# Mutating a minibinder against an acyl carrier protein

The target is an acyl carrier protein from Actinomycetes, possibly one domain of a larger protein. The site is mostly helical, with exposed valines and a phenylalanine bordered by serines and largely acidic residues.

Target sequence: MTGKSIGHDREELIRQRVADIWREVLTVSGDQPDATFFELSGDSVAAVRIVSRIEEDLDVLIDVGDIFEDDPTLASLTDSVLHRTTSPAHG

Starting 72-residue binder: PFEHLSRRERRRLRREFIKDLKYIKRQEPRYLRRHRRRLAKEKDPRERRRLIRNKIQFKRDKAELKRAIKEL

Structure prediction before any mutation:
């Protein structure tokens, strides 16, 4: 079992952390799984907090424009973060 | 709009807003470069207007944050 689920564990950590950041920044108090950033009253400060905390906690760079202009859901933001962590190693 | 907060609460909120402003200053150049590139390539008038409105909103939100810091 050692090392077998490392990719799965990393993915689950990312899903959990992004959800926590999303809920804390947007003050989600309930089950709103399909709401978009703007539907949850997101503004520029919220978008900047989200991308900055994702960078700090997960070492993944997300452009503020990916949030503020694309108006993601939690699921689509999470997918963006996951795709960025699967970038191939240089070389 | 901060009249209901104690002096201690206002100081804490001001520090948090200053941190937010630092984040905005770090992220804004990235956002503006991306915005310029997207607007240069976008031909659909509705999408162009949306992109312009989003930039205006971003600038307005930054200004409102600065004003809030001064009021705290």
């Amino acid at each position: 079992m050692t090392g077998k689920s490392i990719g799965h564990d990393r993915e689950e950590l990312i899903r959990q952390r992004v959800a926590d950041i999303w809920r804390e920044v947007l003050t989600v108090s309930g089950d709103q799984p399909d709401a978009t950033f703007f539907e949850l009253s997101g503004d520029s400060v919220a978008a900047v907090r989200i991308v900055s905390r994702i960078e700090e906690d997960l070492d993944v760079l997300i452009d503020v424009g990916d949030i503020f202009e694309d108006d993601p859901t939690l699921a689509s933001l999470t997918d963006s973060v996951l795709h960025r962590t699967t970038s191939p190693a240089h070389g | 709009p901060f009249e209901h907060l104690s002096r201690r609460e206002r100081r804490r909120l001001r520090r948090e807003f200053i941190k937010d402003l630092k984040y905005i200053k770090r992220q804004e150049p990235r956002y503006l470069r991306r915005h310029r590139r997207r607007l240069a390539k976008e031909k659909d008038p509705r999408e162009r207007r949306r992109l312009i409105r989003n930039k205006i909103q971003f600038k307005r939100d930054k200004a409102e944050l600065k004003r809030a810091i001064k009021e705290l």

All structures and binding changes here are a model's predictions, not measurements. Every mutation is in the binder, and each mutant is compared with the baseline, meaning the best design so far.

## Around the target's Phe68 and Val48

The first mutant has lysine in place of Tyr31 and isoleucine in place of Phe58, and it is predicted to bind far worse. In the baseline, Tyr31 on the binder's first helix rests against the target's Gly65, Phe68 and Glu69, while Phe58 on the second helix meets the target's Ser44 and Phe68. The mutant cannot be placed reliably. Removing both rings from around Phe68 is a plausible cause, though the mutations cannot be judged separately.

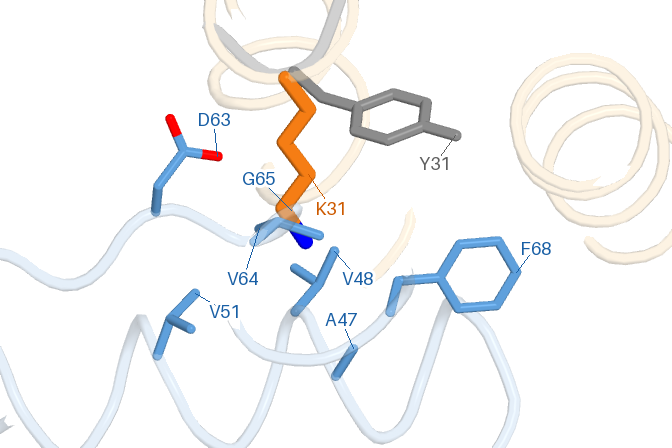
Lysine in place of Tyr31, overlaid on the baseline pose near the target's Val64, Gly65 and Phe68, with the old side chain gray, the new one orange and target residues blue. Only one of the repeated predictions is pictured each time, with dashes for its possible hydrogen bonds; the text goes by what most predictions agree on, which may be fewer bonds.

Histidine in place of Tyr23, on the first helix, leaves predicted binding about the same. The tyrosine lies against the target's Val48 and Ser52 and hydrogen bonds to its Glu56. Histidine keeps only the Val48 contact, which suggests the others are dispensable.

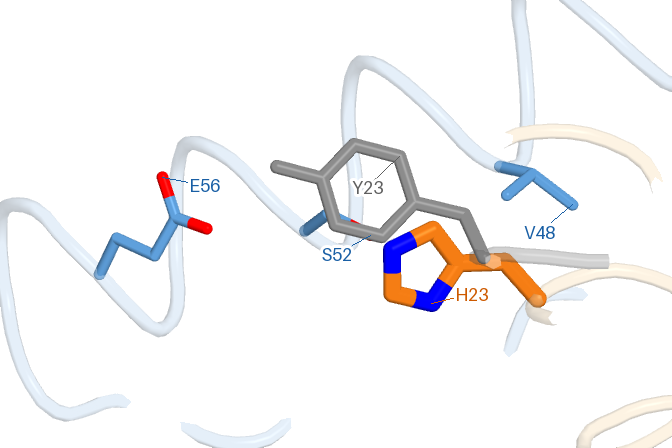
Histidine in place of Tyr23, beside the target's Val48, Ser52 and Glu56.

With tryptophan in place of Tyr31, predicted affinity falls sharply. The larger ring still reaches the target's Phe68 but loses Gly65 and Glu69, and the binder's Arg34 loses its salt bridge to Glu69. The spot seems to need a particular shape as well as an aromatic surface.

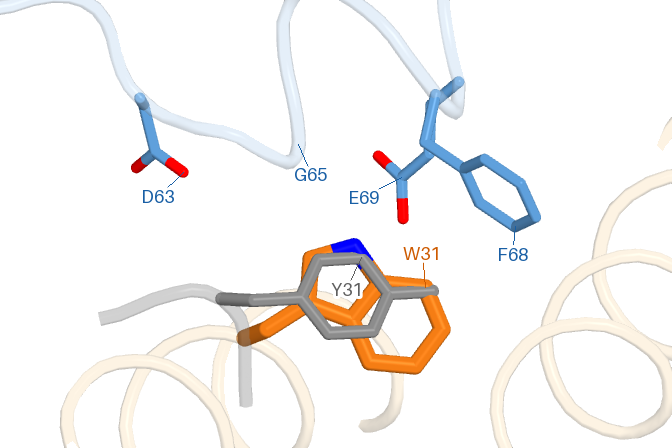
Tryptophan in place of Tyr31, with the target's Gly65, Phe68 and Glu69.

## The polar rim and the neighboring rings

Isoleucine in place of Asp20, together with arginine in place of Asp61, is computed to be highly unfavorable. Asp20, on the first helix, touches the target's Val45 and forms a salt bridge with its Arg49. Asp61, on the second, hydrogen bonds to the side chain and backbone of the target's Ser44, close to its Asp43. Arginine might look like a good partner for Asp43, but no trustworthy complex emerges, and either mutation could be responsible.

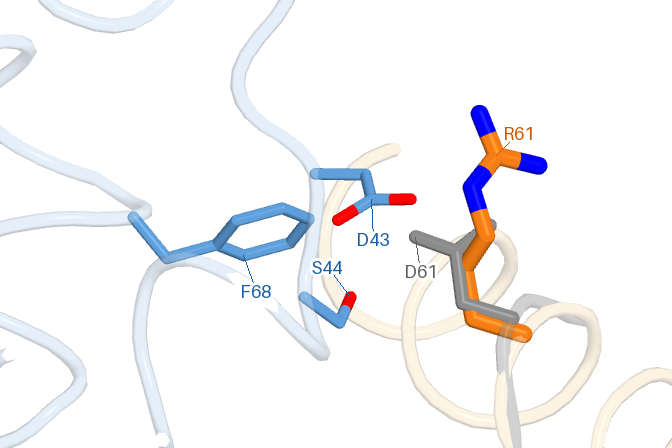
Arginine in place of Asp61, overlaid on the baseline pose by the target's Asp43 and Ser44.

Predicted binding is weaker with lysine in place of Arg34 and serine in place of Asn54. Arg34, on the first helix, hydrogen bonds to the backbone of the target's Gly65 and pairs with its Asp66, Glu69 and Asp70. Lysine, lacking the broad guanidinium group, pairs only with Asp63 and Asp66. On the second helix, serine just grazes the target's Phe68, which Asn54 lies against. Contacts also shift elsewhere, including loss of the hydrogen bond from the binder's Arg50 to the target's Glu69 backbone, so the cause is not isolated.

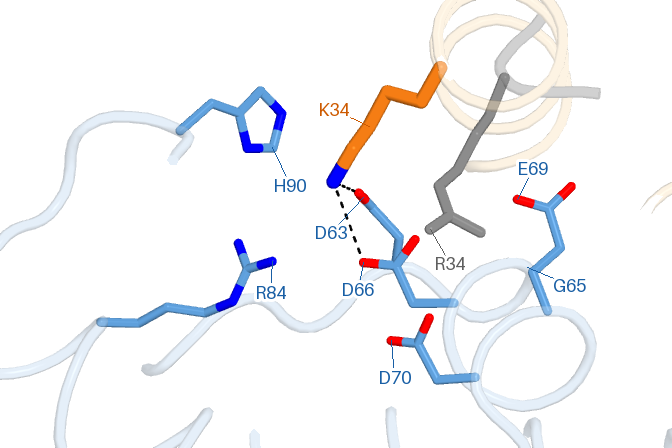
Lysine in place of Arg34, among the target's Asp63, Gly65, Asp66, Glu69 and Asp70.

Methionine in place of Tyr31 plus tyrosine in place of Phe58 is expected to hurt badly. The model finds no convincing arrangement, so the new contacts are unknown. Methionine gives up a flat ring beside the target's Phe68, and tyrosine adds a hydroxyl that needs room and a partner. Either could matter.

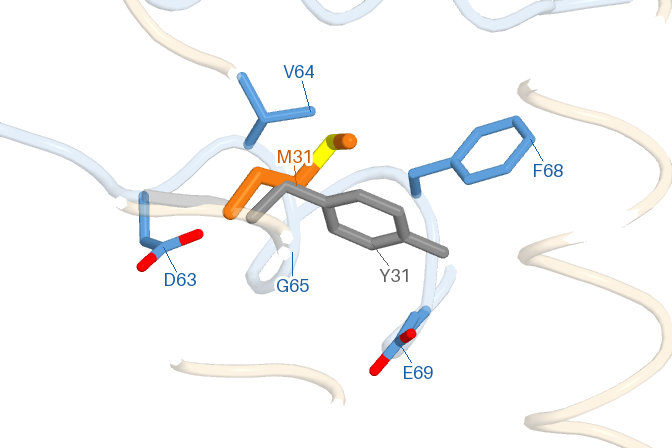
Methionine in place of Tyr31, overlaid on the baseline pose near the target's Gly65, Phe68 and Glu69.

A mutant with isoleucine in place of Gln27 and asparagine in place of Phe58 is predicted to bind much worse. Gln27, on the first helix, sits against the target's Val51 and Val64, where a nonpolar residue seems reasonable. Asparagine, however, removes the ring that meets the target's Phe68. With the docking uncertain and both changes present, this says little about isoleucine itself.

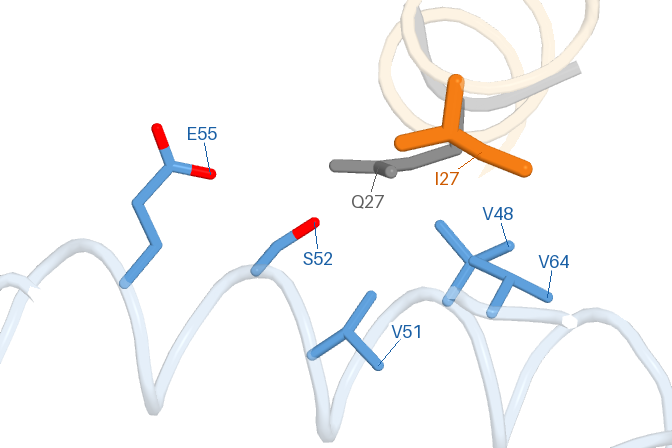
Isoleucine in place of Gln27, overlaid on the baseline pose near the target's Val48, Val51 and Val64.

Asparagine in place of Asp61 makes predicted binding far weaker, with no dependable placement. The swap keeps the size and removes a like charge near the target's Asp43, so it looks harmless. The likely explanation is that the carboxylate is a better acceptor for the hydrogen bonds from the target's Ser44.

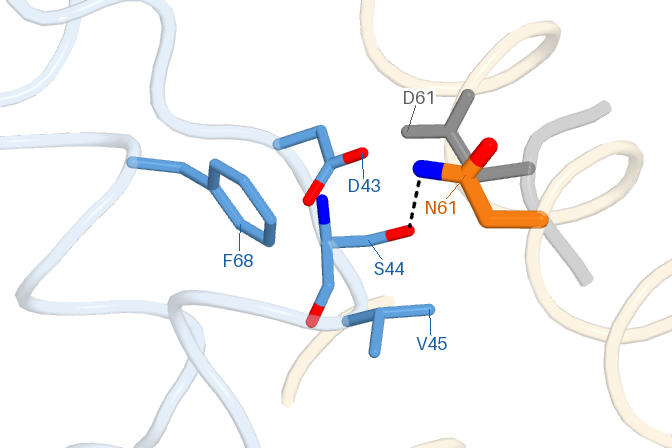
Asparagine in place of Asp61, with the target's Asp43, Ser44 and Val45.

Predicted affinity drops steeply with histidine in place of Phe58. Histidine still touches the target's Phe68 and trades packing against Ser44 for a hydrogen bond to it. Elsewhere, the binder's Arg34 gains the target's Asp63, and its Tyr23 loses Glu56. A smaller, more polar ring probably covers this nonpolar patch poorly.

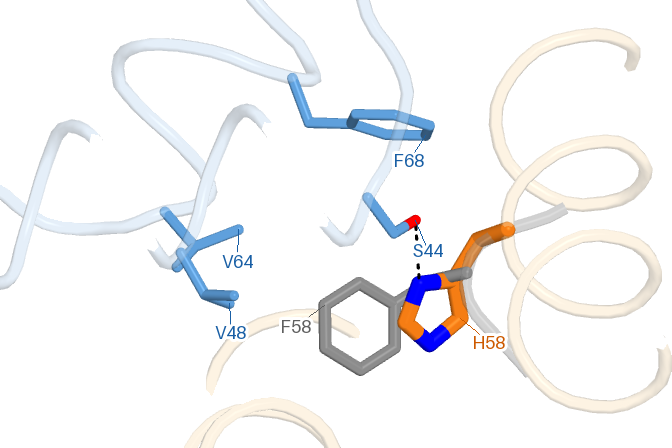
Histidine in place of Phe58, facing the target's Ser44, Val48, Val64 and Phe68.

Methionine in place of Asp20 is computed to be very unfavorable, and the binder's position becomes uncertain. Methionine could in principle pack against the target's Val45, but it cannot replace the salt bridge to Arg49, which may help hold the binder in register.

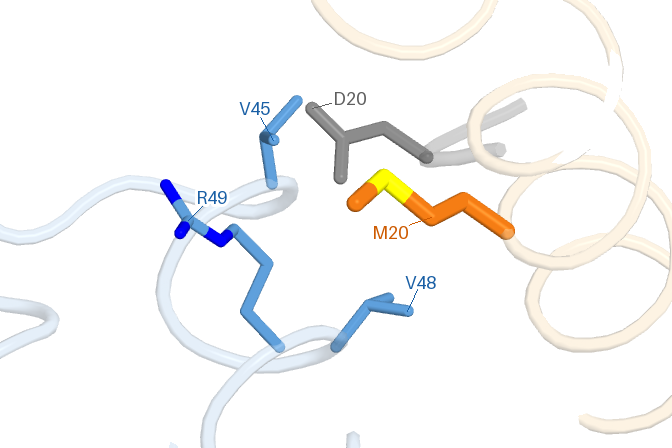
Methionine in place of Asp20, near the target's Val45, Val48 and Arg49.

Combining glutamate in place of Asp20 with methionine in place of Arg34 is also expected to hurt greatly. No reliable complex is modelled. Glutamate keeps the charge facing the target's Arg49 but has a longer reach, while methionine removes a positive charge from the target's Asp66, Glu69 and Asp70. Their effects cannot be separated.

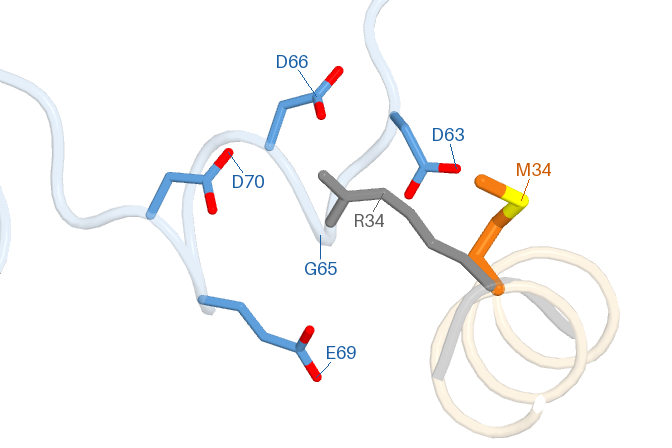
Methionine in place of Arg34, overlaid on the baseline pose among the target's Asp66, Glu69 and Asp70.

## The target's valine patch and its edges

With aspartate in place of Tyr23, predicted binding is stronger, and this mutant becomes the baseline. Aspartate keeps contact with the target's Val48, loses the Ser52 packing and the Glu56 hydrogen bond, and brings a like charge close to Glu56. These contacts do not explain the gain, although the histidine mutant also suggests that tyrosine is unnecessary here.

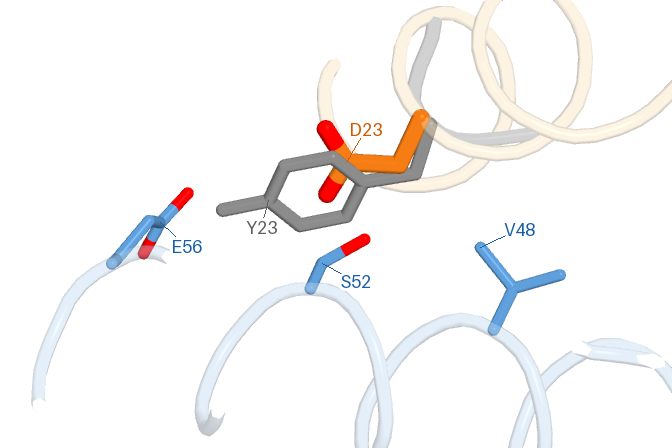
Aspartate in place of Tyr23, beside the target's Val48, Ser52 and Glu56.

Tryptophan in place of Phe58 raises predicted affinity and is carried forward with Asp23. It keeps the contacts with the target's Ser44 and Phe68 and extends to Val64. The binder's Lys19 also gains a hydrogen bond to the target's Ser52, and its Arg34 a salt bridge to Asp63. Given the histidine result, broad nonpolar coverage is the likely advantage.

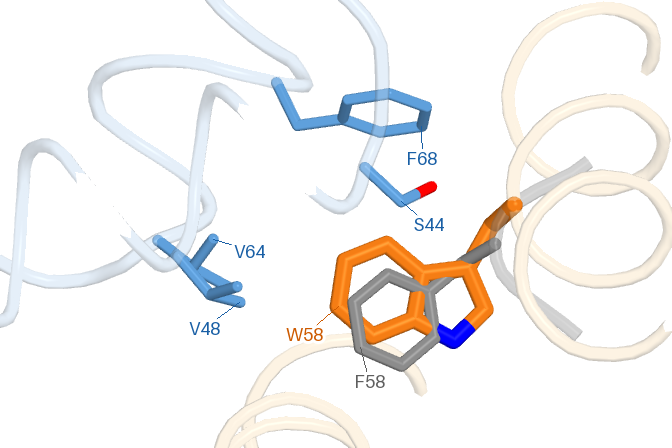
Tryptophan in place of Phe58, with the target's Ser44, Val48, Val64 and Phe68.

Methionine in place of Ile24, on the first helix, makes essentially no difference to predicted binding, so the baseline stays. Both side chains lie against the target's Val48. Nearby, the binder's Trp58 picks up Val48 as its Asp23 lets go, and Asp23 takes over the hydrogen bond to the target's Ser52 from Lys19. The exchanges appear to balance.

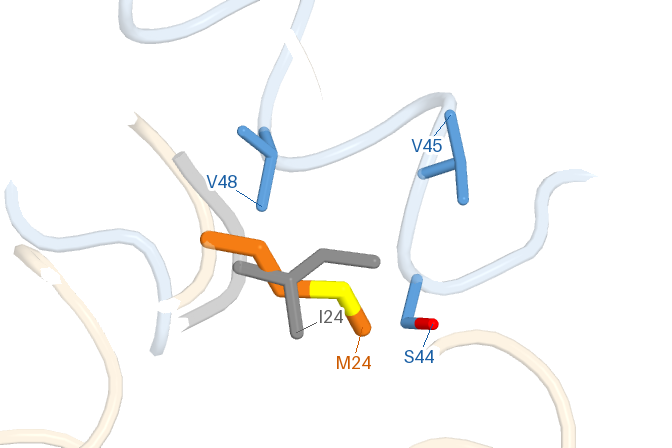
Methionine in place of Ile24, near the target's Ser44, Val45 and Val48.

Methionine in place of Ile24 combined with leucine in place of Gln27 is computed to be favorable, and both join the baseline. In the preceding baseline Gln27 touches only the target's Val64, whereas leucine spans Val48, Val51 and Val64. Met24 stays on Val48, and the binder's Arg26 and Arg38 gain salt bridges to the target's Glu55 and Glu69, respectively. Since methionine alone is neutral, leucine probably supplies the gain by covering the valines, though it may need Met24 beside it.

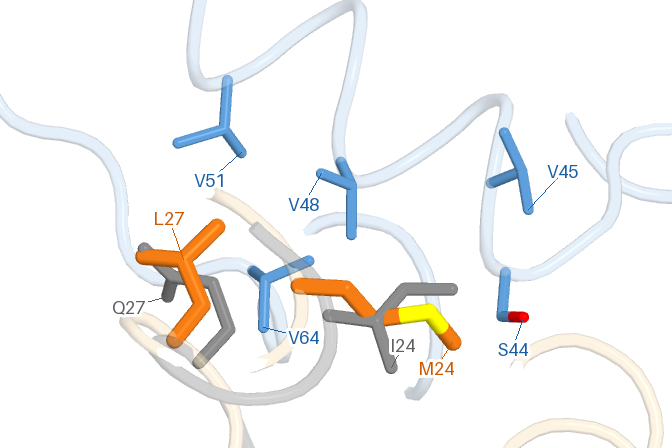
Leucine in place of Gln27 and methionine in place of Ile24, with the target's Val48, Val51 and Val64.

Glutamate in place of Asn54 leaves predicted affinity roughly unchanged and is not kept. It still rests on the target's Phe68 but loses asparagine's hydrogen bond to that residue's backbone. The binder's Leu27 also slips off the target's Val51 and Val64, while its Arg38 packs against Glu69. The contacts do not show why those losses cost so little.

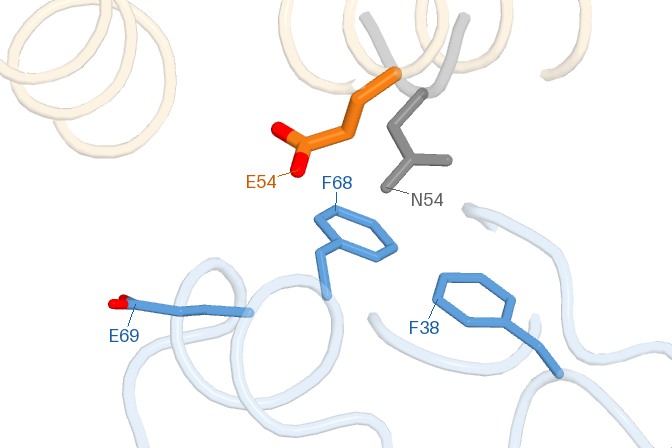
Glutamate in place of Asn54, beside the target's Phe38, Phe68 and Glu69.

## What the target wants

The best design carries Asp23, Met24, Leu27 and Trp58. It is predicted to bind far better than the starting binder, with a confidently modelled interface.

Final sequence: PFEHLSRRERRRLRREFIKDLKDMKRLEPRYLRRHRRRLAKEKDPRERRRLIRNKIQWKRDKAELKRAIKEL

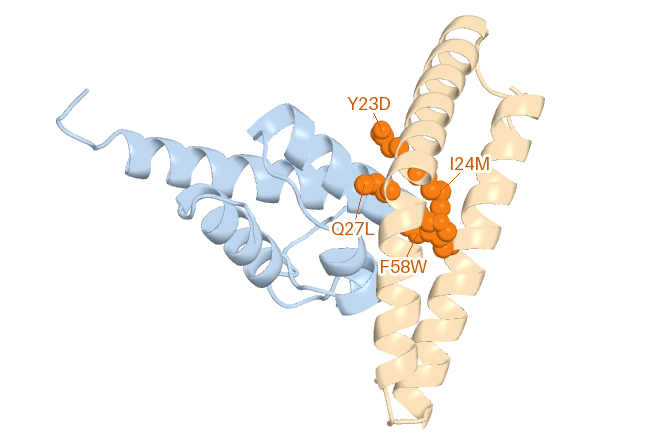
The final complex, with the target pale blue, the binder pale orange and the side chains that differ from the start as orange spheres.

The predictions favor nonpolar coverage of the target's Val48, Val51, Val64 and Phe68. On the binder, that means tryptophan at 58, leucine at 27, methionine or isoleucine at 24, and tyrosine retained at 31.

Around that core, they favor keeping the binder's Asp20 against the target's Arg49 and its Asp61 against Ser44. Arginine at 34 suits the target's acidic cluster, although it is only ever changed alongside another residue. Aspartate is preferred at 23 for unclear reasons, and 54 accepts asparagine or glutamate.

The clearest things to avoid, according to the predictions, are tryptophan at 31, histidine at 58, methionine at 20 and asparagine at 61. Nearby like charges are not reason enough to mutate a residue, since the binder's Asp23 and Asp61 both sit close to target acids in the best design.